The target is a DUF4367 domain-containing protein from Bacillaceae, possibly just one domain of it, and the binder is an antibody Fv. Every structure here is modelled, and every effect on binding comes from a calculation rather than an experiment.

Target: MYNPSYVLDDHYSIMYTSAHQANLIYDEEGEHLSGKKITQAKIVRVNLDENYIIMEREKLDSDGKPNGELDYFIEDKNQRALVGASLSQSEFNELLAELNIELELLKVTEFEEID

Starting design: VH: QVQLPESGPRLVKPSETLSLTCSVSGEPINTFRYYYTWIRQHPGKGLEWIGNIIYVGLTKYSPSLKTRLTISIDTSKNQFYLRLNSATAADTAVYYCARLDSGLVYDDEYGSGFDVWGQGTTVTVSS VL: DIVMTQSPLSLPVTPGEPASISCRSSQSLVSWDGNIRLDWYLQKPGQSPQLLIYLVSNRASGVPDRFSGSGSGTYFTLKISRVEAEDVGVYYCMQSAEYPYTFGQGTKVEIK

This is the structural model for those sequences.
């Protein structure tokens, strides 16, 4: 079974553990082989700068299938904490403005895949 | 030791603004771990959540109070505030500040829940 | 809004005996991360509330092990294995799964 991972920076990656289980992972060692799961699945878009990681999640139903409902997350890389979790799009946009984050969300597959 | 004393006028006239300050000591409030929160308790009644703020200014308010309510924060003073406009006798209560451990910090020693409360301050709205 | 319903509302106890308080929510308390966001608080006479149990069953720091929480779905229980005189006060369950956060009506525990 193919389970890709996508590297964001030295310590962060989006790791698939199944077709729809794509999660933000923090690895203190920076090896991107394992680590602490920060979010719930399915992270579908992401971007980052030196201070923040922004994410879009498509929620999963009770059968583990994407249900089309979106919510948003922002990780503060310096505090190693979610600034907000499961945000609506309007809450997400407000928080991006508050934090002066000018990033655009990209598909997870636009990042470097780990062999 | 973290403390959250409330302060402000104890008597408020009807139609005026109820204003309270929570002064946080023992920790800086510039963190996403804690939601800094106002909770009140009417005489002889249970607890009512009013609203919260995280340090960057994002707020959530009780729907029943939302049109009159402002919660704000000043990280340089390590304080957060409650303003409730157009006070009525129904706003007479003990007001608590508290911090909610959000569970959003993912180290090995995280917690959850309202783990620190202020001592409470009684506000009476009357002529 | 999620309605939290406690039973009983008044609970006279004899020291040394067990006590049990139930709390029912009008809907699931599972949050975005899969945790069940149900807490228990004690407000002793003349004091601020204090956290006893968070996330259904975890005792807060300094809380004696005679307090335990359990539950699933929409039904939750706080148990005191042997009530002590210092345990009197009003017990509240509270949910933080969905805004607005809501408390149960309270259960007054007193020595009979």
């Amino acid at each position: 079974m193919y389970n890709p991972s996508y590297v964001l920076d030295d310590h962060y990656s989006i790791m698939y553990t199944s077709a729809h289980q794509a999660n933000l992972i923090y690895d203190e060692e920076g090896e991107h082989l394992s680590g602490k799961k920060i979010t719930q699945a399915k992270i579908v878009r992401v971007n980052l700068d030196e201070n923040y990681i922004i994410m879009e999640r498509e929620k999963l139903d009770s059968d583990g299938k994407p249900n089309g409902e979106l919510d948003y997350f922002i990780e503060d890389k310096n505090q190693r904490a979610l600034v907000g979790a499961s945000l609506s799009q309007s809450e997400f946009n407000e928080l991006l403005a508050e934090l002066n984050i000018e990033l655009e969300l990209l598909k997870v597959t636009e990042f470097e895949e780990i062999d | 030791q973290v403390q959250l004393p409330e302060s402000g006028p104890r008597l408020v006239k009807p139609s005026e603004t109820l204003s309270l300050t929570c002064s946080v000591s023992g920790e800086p409030i510039n963190t996403f771990r804690y939601y800094y929160t106002w909770i009140r308790q009417h005489p002889g009644k249970g607890l009512e959540w009013i609203g919260n703020i995280i340090y960057v200014g994002l707020t959530k308010y009780s729907p029943s109070l939302k049109t009159r309510l402002t919660i704000s924060i000043d990280t340089s003073k390590n304080q957060f505030y409650l303003r409730l406009n157009s006070a009525t006798a129904a706003d007479t209560a003990v007001y608590y500040c508290a911090r909610l451990d959000s569970g959003l910090v993912y180290d090995d020693e995280y917690g959850s829940g309202f783990d620190v409360w202020g001592q409470g301050t009684t506000v009476t709205v009357s002529s | 809004d999620i309605v939290m319903t406690q039973s009983p509302l008044s609970l006279p106890v004899t020291p040394g005996e067990p006590a049990s308080i139930s709390c029912r929510s009008s809907q699931s308390l599972v949050s975005w991360d899969g945790n069940i966001r149900l807490d228990w608080y004690l407000q002793k006479p003349g004091q601020s509330p204090q956290l006893l149990i968070y996330l259904v069953s975890n005792r807060a720091s300094g809380v004696p092990d005679r307090f335990s929480g359990s539950g699933s779905g929409t039904y939750f229980t706080l148990k005191i294995s042997r009530v002590e005189a210092e345990d009197v006060g009003v017990y509240y369950c509270m949910q933080s799964a969905e805004y607005p956060y809501t408390f149960g009506q309270g259960t007054k525990v007193e020595i009979k």

Residues are numbered sequentially along each chain. Binder residues are marked heavy or light, and all others belong to the target.

At the start, heavy CDR-H3 lies along a target strand. Heavy Leu104 pairs backbone to backbone with Leu82, while heavy Tyr106 hydrogen-bonds to Tyr12, Glu75 and the Arg80 backbone. Heavy Phe32 rests on Asp76, Gln79 and Val83, and CDR-H2 meets a helix, where heavy Lys60 forms a salt bridge with Glu91. Light Trp32 sits against Gln40, Phe73, Leu82, Ala85 and Ser86.

What does heavy Phe32Met do in CDR-H1?

Result: The mutant ties with the baseline in silico and is set aside. The flexible methionine keeps the ring's contact with Val83 but gives up its packing on Asp76 and Gln79. Its backbone hydrogen-bonds to Gln79, and heavy Ile54 now meets Val83, so gains and losses may cancel.

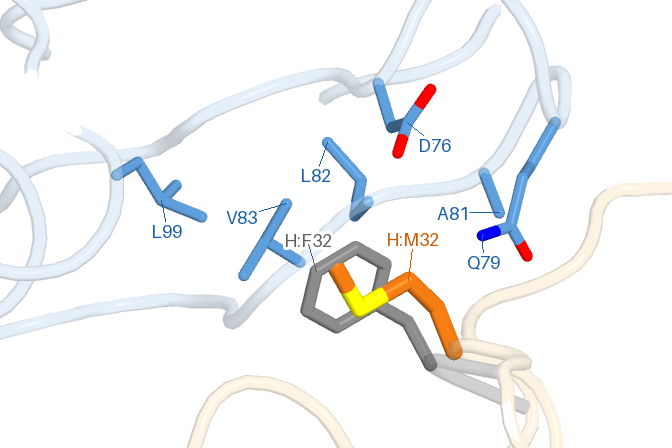
Heavy Phe32Met, with the old side chain in gray, the new in orange, and target residues including Asp76, Gln79 and Val83 in blue. The close-ups each come from a single predicted structure, whose polar contacts are dashed; the text goes by what most predictions agree on, which may be fewer bonds.

How does light Ala97Val fare in CDR-L3?

Result: It is predicted to bind better and becomes the baseline. Neither residue has a stable contact with the target, but light Trp32 gains one with Thr39. The larger valine may help position the neighbouring loop, though the contacts do not establish this.

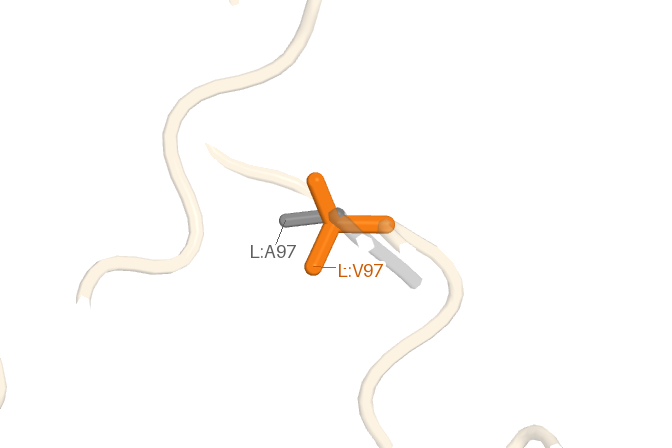
Light Ala97Val, with no target residue near enough to draw.

What about heavy Tyr110Asp in CDR-H3?

Result: The change is predicted to be harmless, and the baseline stays. Neither the ring nor the acid engages the target consistently, which may be why such different chemistry is tolerated.

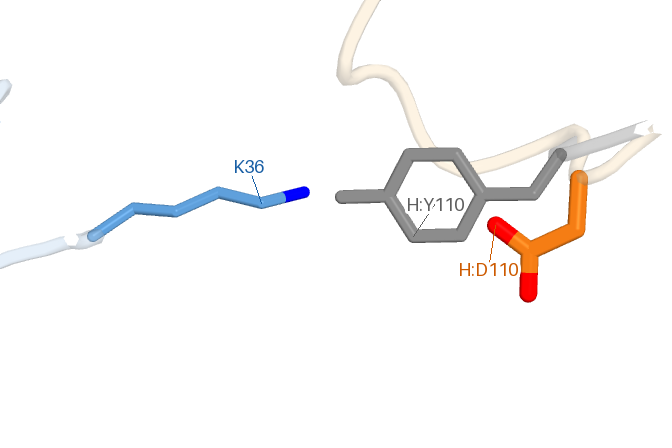
Heavy Tyr110Asp, shown with target Lys36.

What happens with heavy Phe32Ala?

Result: This mutant outperforms the baseline in silico and is carried forward. The ring's packing on Asp76, Gln79 and Val83 goes, while a backbone hydrogen bond to Gln79, present in this baseline, survives. Heavy Asn30 gains its own backbone hydrogen bond to Gln79, heavy Tyr55 bonds to Asp76, and heavy Leu104 reaches Ala85. Removing bulk seems to let the surrounding loops settle against these polar residues.

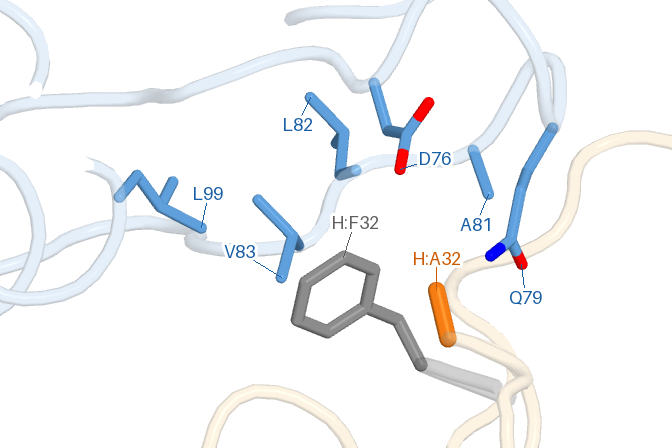
Heavy Phe32Ala, with target Asp76, Gln79 and Val83.

How does heavy Ile54Phe play out in CDR-H2?

Result: The change is predicted to be harmful and is dropped. Isoleucine only grazes Val83, whereas phenylalanine packs against it. However, the hydrogen bonds from heavy Asn30 to Gln79 and heavy Tyr55 to Asp76 disappear, as does the contact between light Trp32 and Thr39. The ring probably makes room for itself by displacing its neighbours.

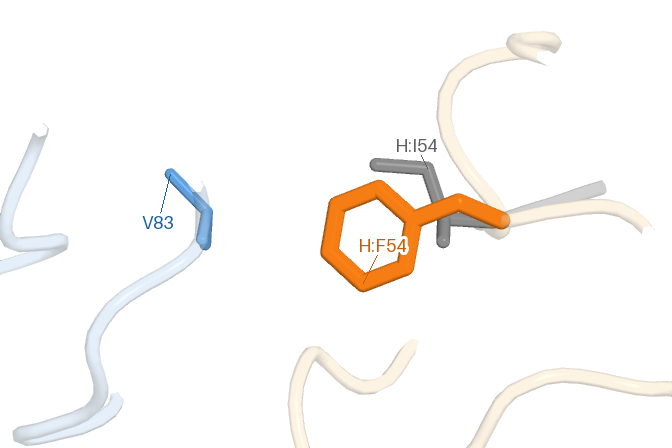
Heavy Ile54Phe beside target Val83.

And heavy Val56Lys, in the same loop?

Result: It underperforms in silico, so valine stays. Both side chains touch Leu99, and heavy Tyr55 picks up contacts with Tyr52 and Asp76. But heavy Lys60 loses its salt bridge, heavy Leu58 leaves Glu94, and heavy Asn30 lets go of Gln79. A long, charged residue at this hydrophobic spot appears to shift the loop along the helix.

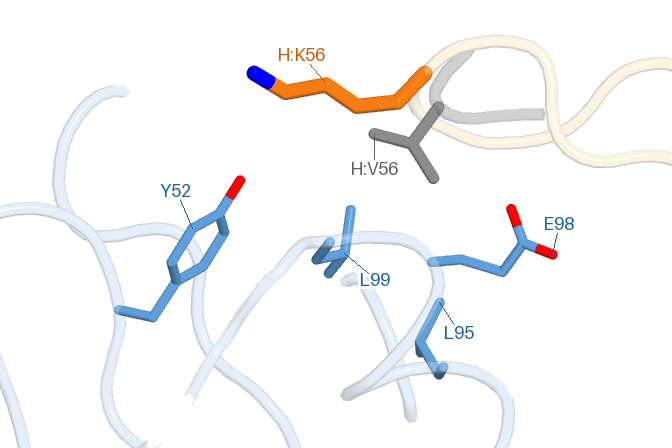
Heavy Val56Lys, with target Tyr52, Leu95, Glu98 and Leu99.

What is the effect of heavy Asp101Pro in CDR-H3?

Result: The mutant is predicted to bind far worse and is discarded. Neither residue holds a contact with the target, and heavy Tyr55 and heavy Leu104 even gain packing on Val83, so the contacts do not explain the drop. Proline restricts the backbone and lacks an amide hydrogen, which could disturb the loop's shape.

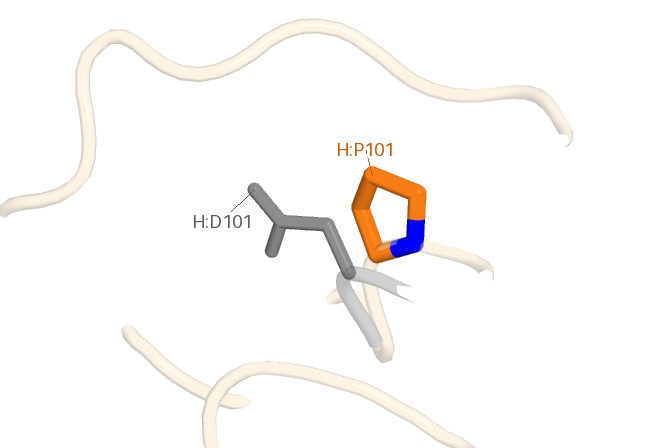
Heavy Asp101Pro, with no target residue within drawing range.

What does light Trp32Leu do in CDR-L1?

Result: It underperforms by a wide margin in silico, and tryptophan is retained. The indole spans Thr39, Gln40, Phe73, Leu82, Ala85 and Ser86. With leucine, the complex cannot be modelled reliably, so there are no new contacts to interpret. Leucine is plausibly too small to cover that broad patch.

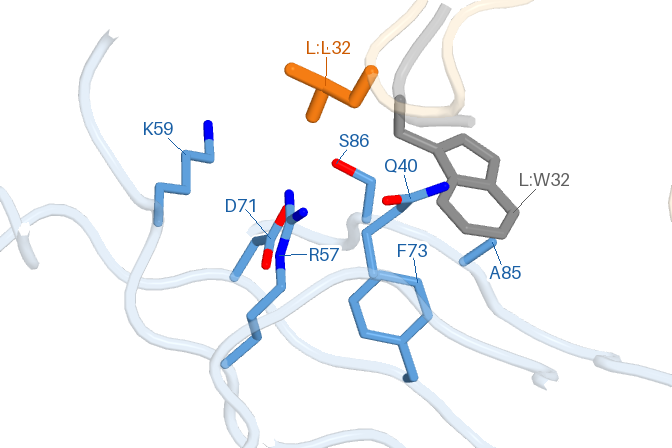
Light Trp32Leu laid onto the earlier design's pose, with target residues including Gln40, Phe73, Ala85 and Ser86.

How about heavy Asp108Gly in CDR-H3?

Result: Predicted binding is about the same, and the baseline stands. Aspartate forms a salt bridge with Lys36, while glycine makes no lasting contact. Charge pairs exposed to water often contribute little, which may be the case here.

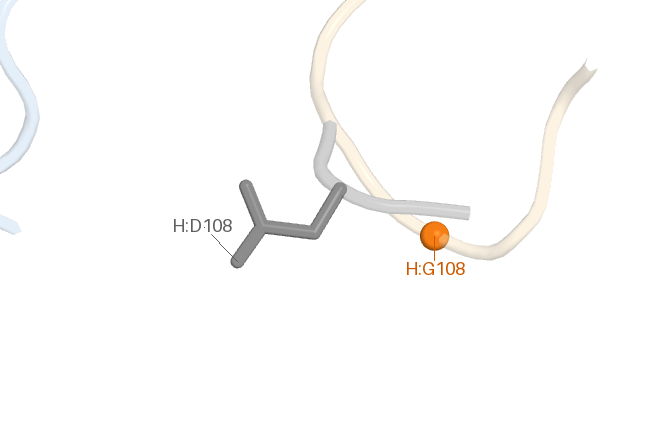
Heavy Asp108Gly, with the old binder laid onto the new pose and no target residue close enough to draw.

What comes of heavy Thr31Gln in CDR-H1?

Result: The change is neutral in silico and is not adopted. Threonine just brushes Gln79, and the longer glutamine does no more.

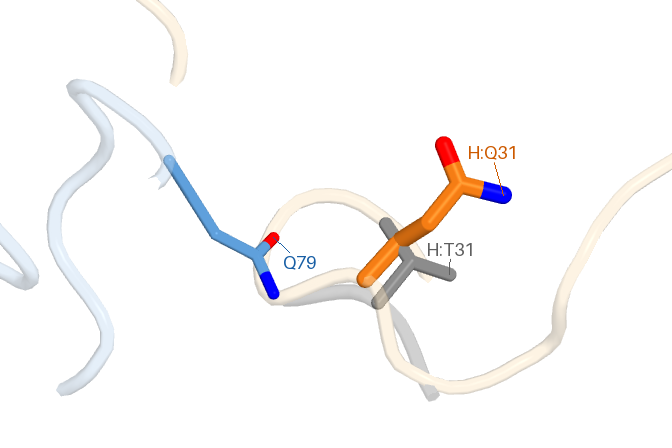
Heavy Thr31Gln near target Gln79.

Where does heavy Ala32Leu land?

Result: It is predicted to bind worse, leaving alanine in place. Leucine keeps the backbone bond to Gln79 and packs on Asp76, Gln79, Ala81 and Val83. Yet the hydrogen bonds from heavy Asn30 and heavy Tyr55 that arrived with alanine vanish, and heavy Leu58 loses Glu94. Together with phenylalanine and methionine, this suggests that bulk here comes at the neighbours' expense.

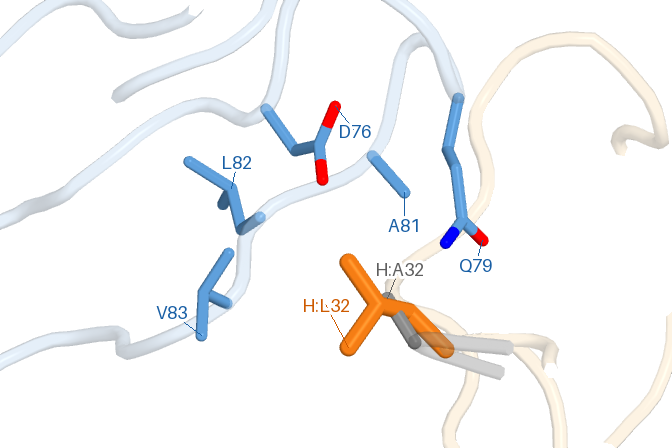
Heavy Ala32Leu, with target Asp76, Gln79, Ala81 and Val83.

What about heavy Thr31Ser?

Result: This is predicted to be harmless, with no gain to carry forward. Serine skims Gln79 just as threonine does, so the missing methyl group seems unimportant.

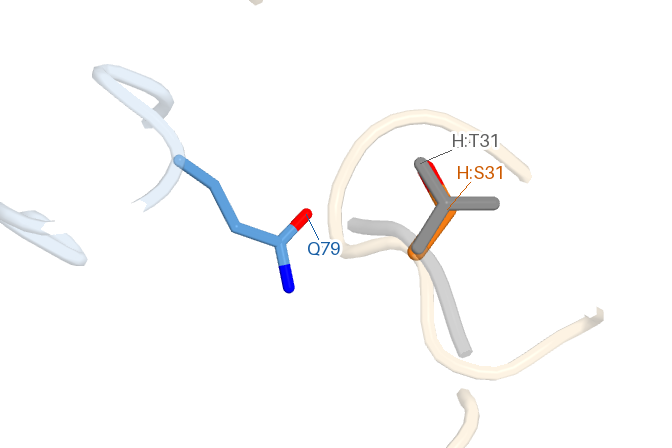
Heavy Thr31Ser near target Gln79.

How does heavy Leu58Tyr fare in CDR-H2?

Result: The change is predicted to be helpful and joins the baseline. Tyrosine preserves leucine's packing on Glu94 and Leu95 and adds a hydrogen bond to Glu94. Heavy Ala32 also packs on Gln79, and heavy Lys60 on Glu91. A ring tipped with a hydroxyl seems well suited to a helix face that mixes hydrophobic and acidic residues.

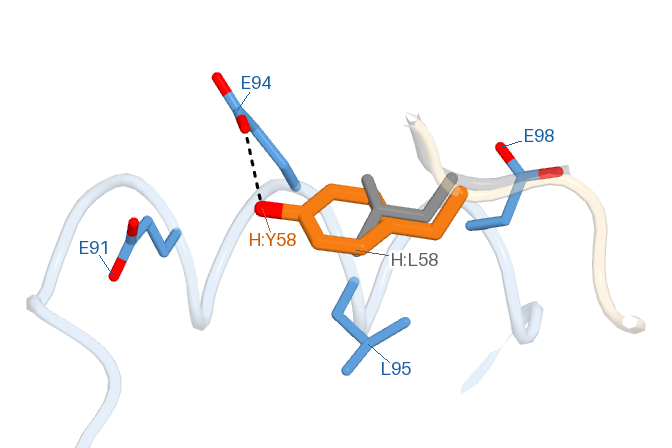
Heavy Leu58Tyr, with target Glu91, Glu94, Leu95 and Glu98.

What does heavy Thr31Gln do on this new baseline?

Result: Again the two are about level in silico, and threonine stays. Contact with Gln79 remains marginal, and heavy Tyr106 loses its packing on Ala81 at no evident cost.

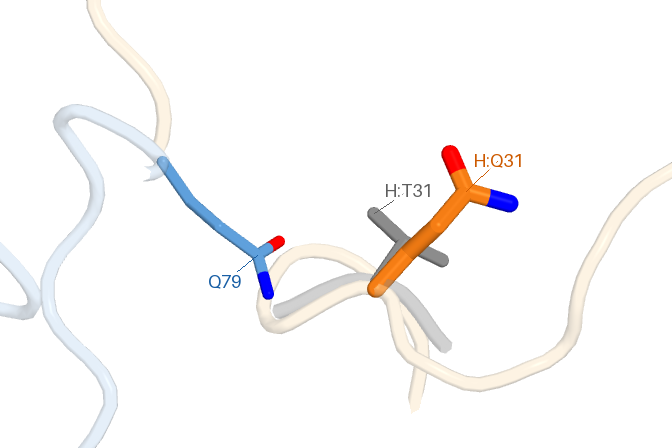
Heavy Thr31Gln on the updated baseline, with target Gln79.

The best design combines light Ala97Val, heavy Phe32Ala and heavy Leu58Tyr. It has a confidently modelled interface and is predicted to bind far better than the start.

Final design: VH: QVQLPESGPRLVKPSETLSLTCSVSGEPINTARYYYTWIRQHPGKGLEWIGNIIYVGYTKYSPSLKTRLTISIDTSKNQFYLRLNSATAADTAVYYCARLDSGLVYDDEYGSGFDVWGQGTTVTVSS VL: DIVMTQSPLSLPVTPGEPASISCRSSQSLVSWDGNIRLDWYLQKPGQSPQLLIYLVSNRASGVPDRFSGSGSGTYFTLKISRVEAEDVGVYYCMQSVEYPYTFGQGTKVEIK

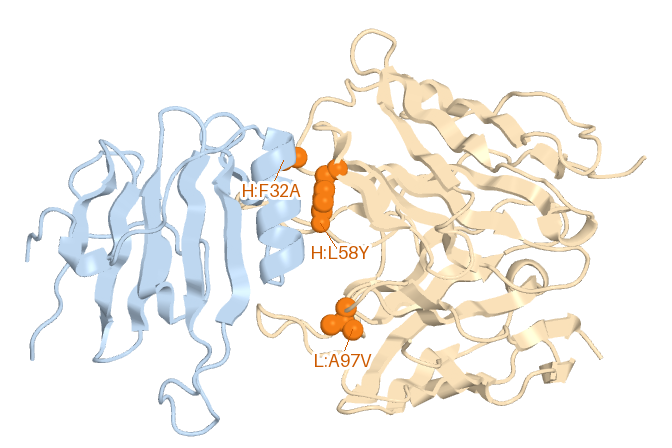
The whole final complex, with the target in pale blue, the binder in pale orange and the changed side chains as orange spheres.

So what does this target want? The predictions favor a broad aromatic at light 32 over the Phe73 and Leu82 patch, and a small residue at heavy 32, which apparently lets heavy Asn30 and heavy Tyr55 reach Gln79 and Asp76. Along the helix, they favor a compact hydrophobic residue at heavy 56 and a tyrosine at heavy 58 that can both pack and hydrogen-bond. Away from direct contact, valine is preferred to alanine at light 97. Heavy Lys60, heavy Leu104 and heavy Tyr106 also carry the modelled interface, through a salt bridge, backbone pairing and aromatic packing with hydrogen bonds, though none was varied.

Heavy 31, 108 and 110 tolerate the changes tried. The predictions argue against leucine at light 32, proline at heavy 101, lysine at heavy 56, and extra bulk at heavy 32 or 54, where added packing coincides with lost hydrogen bonds nearby.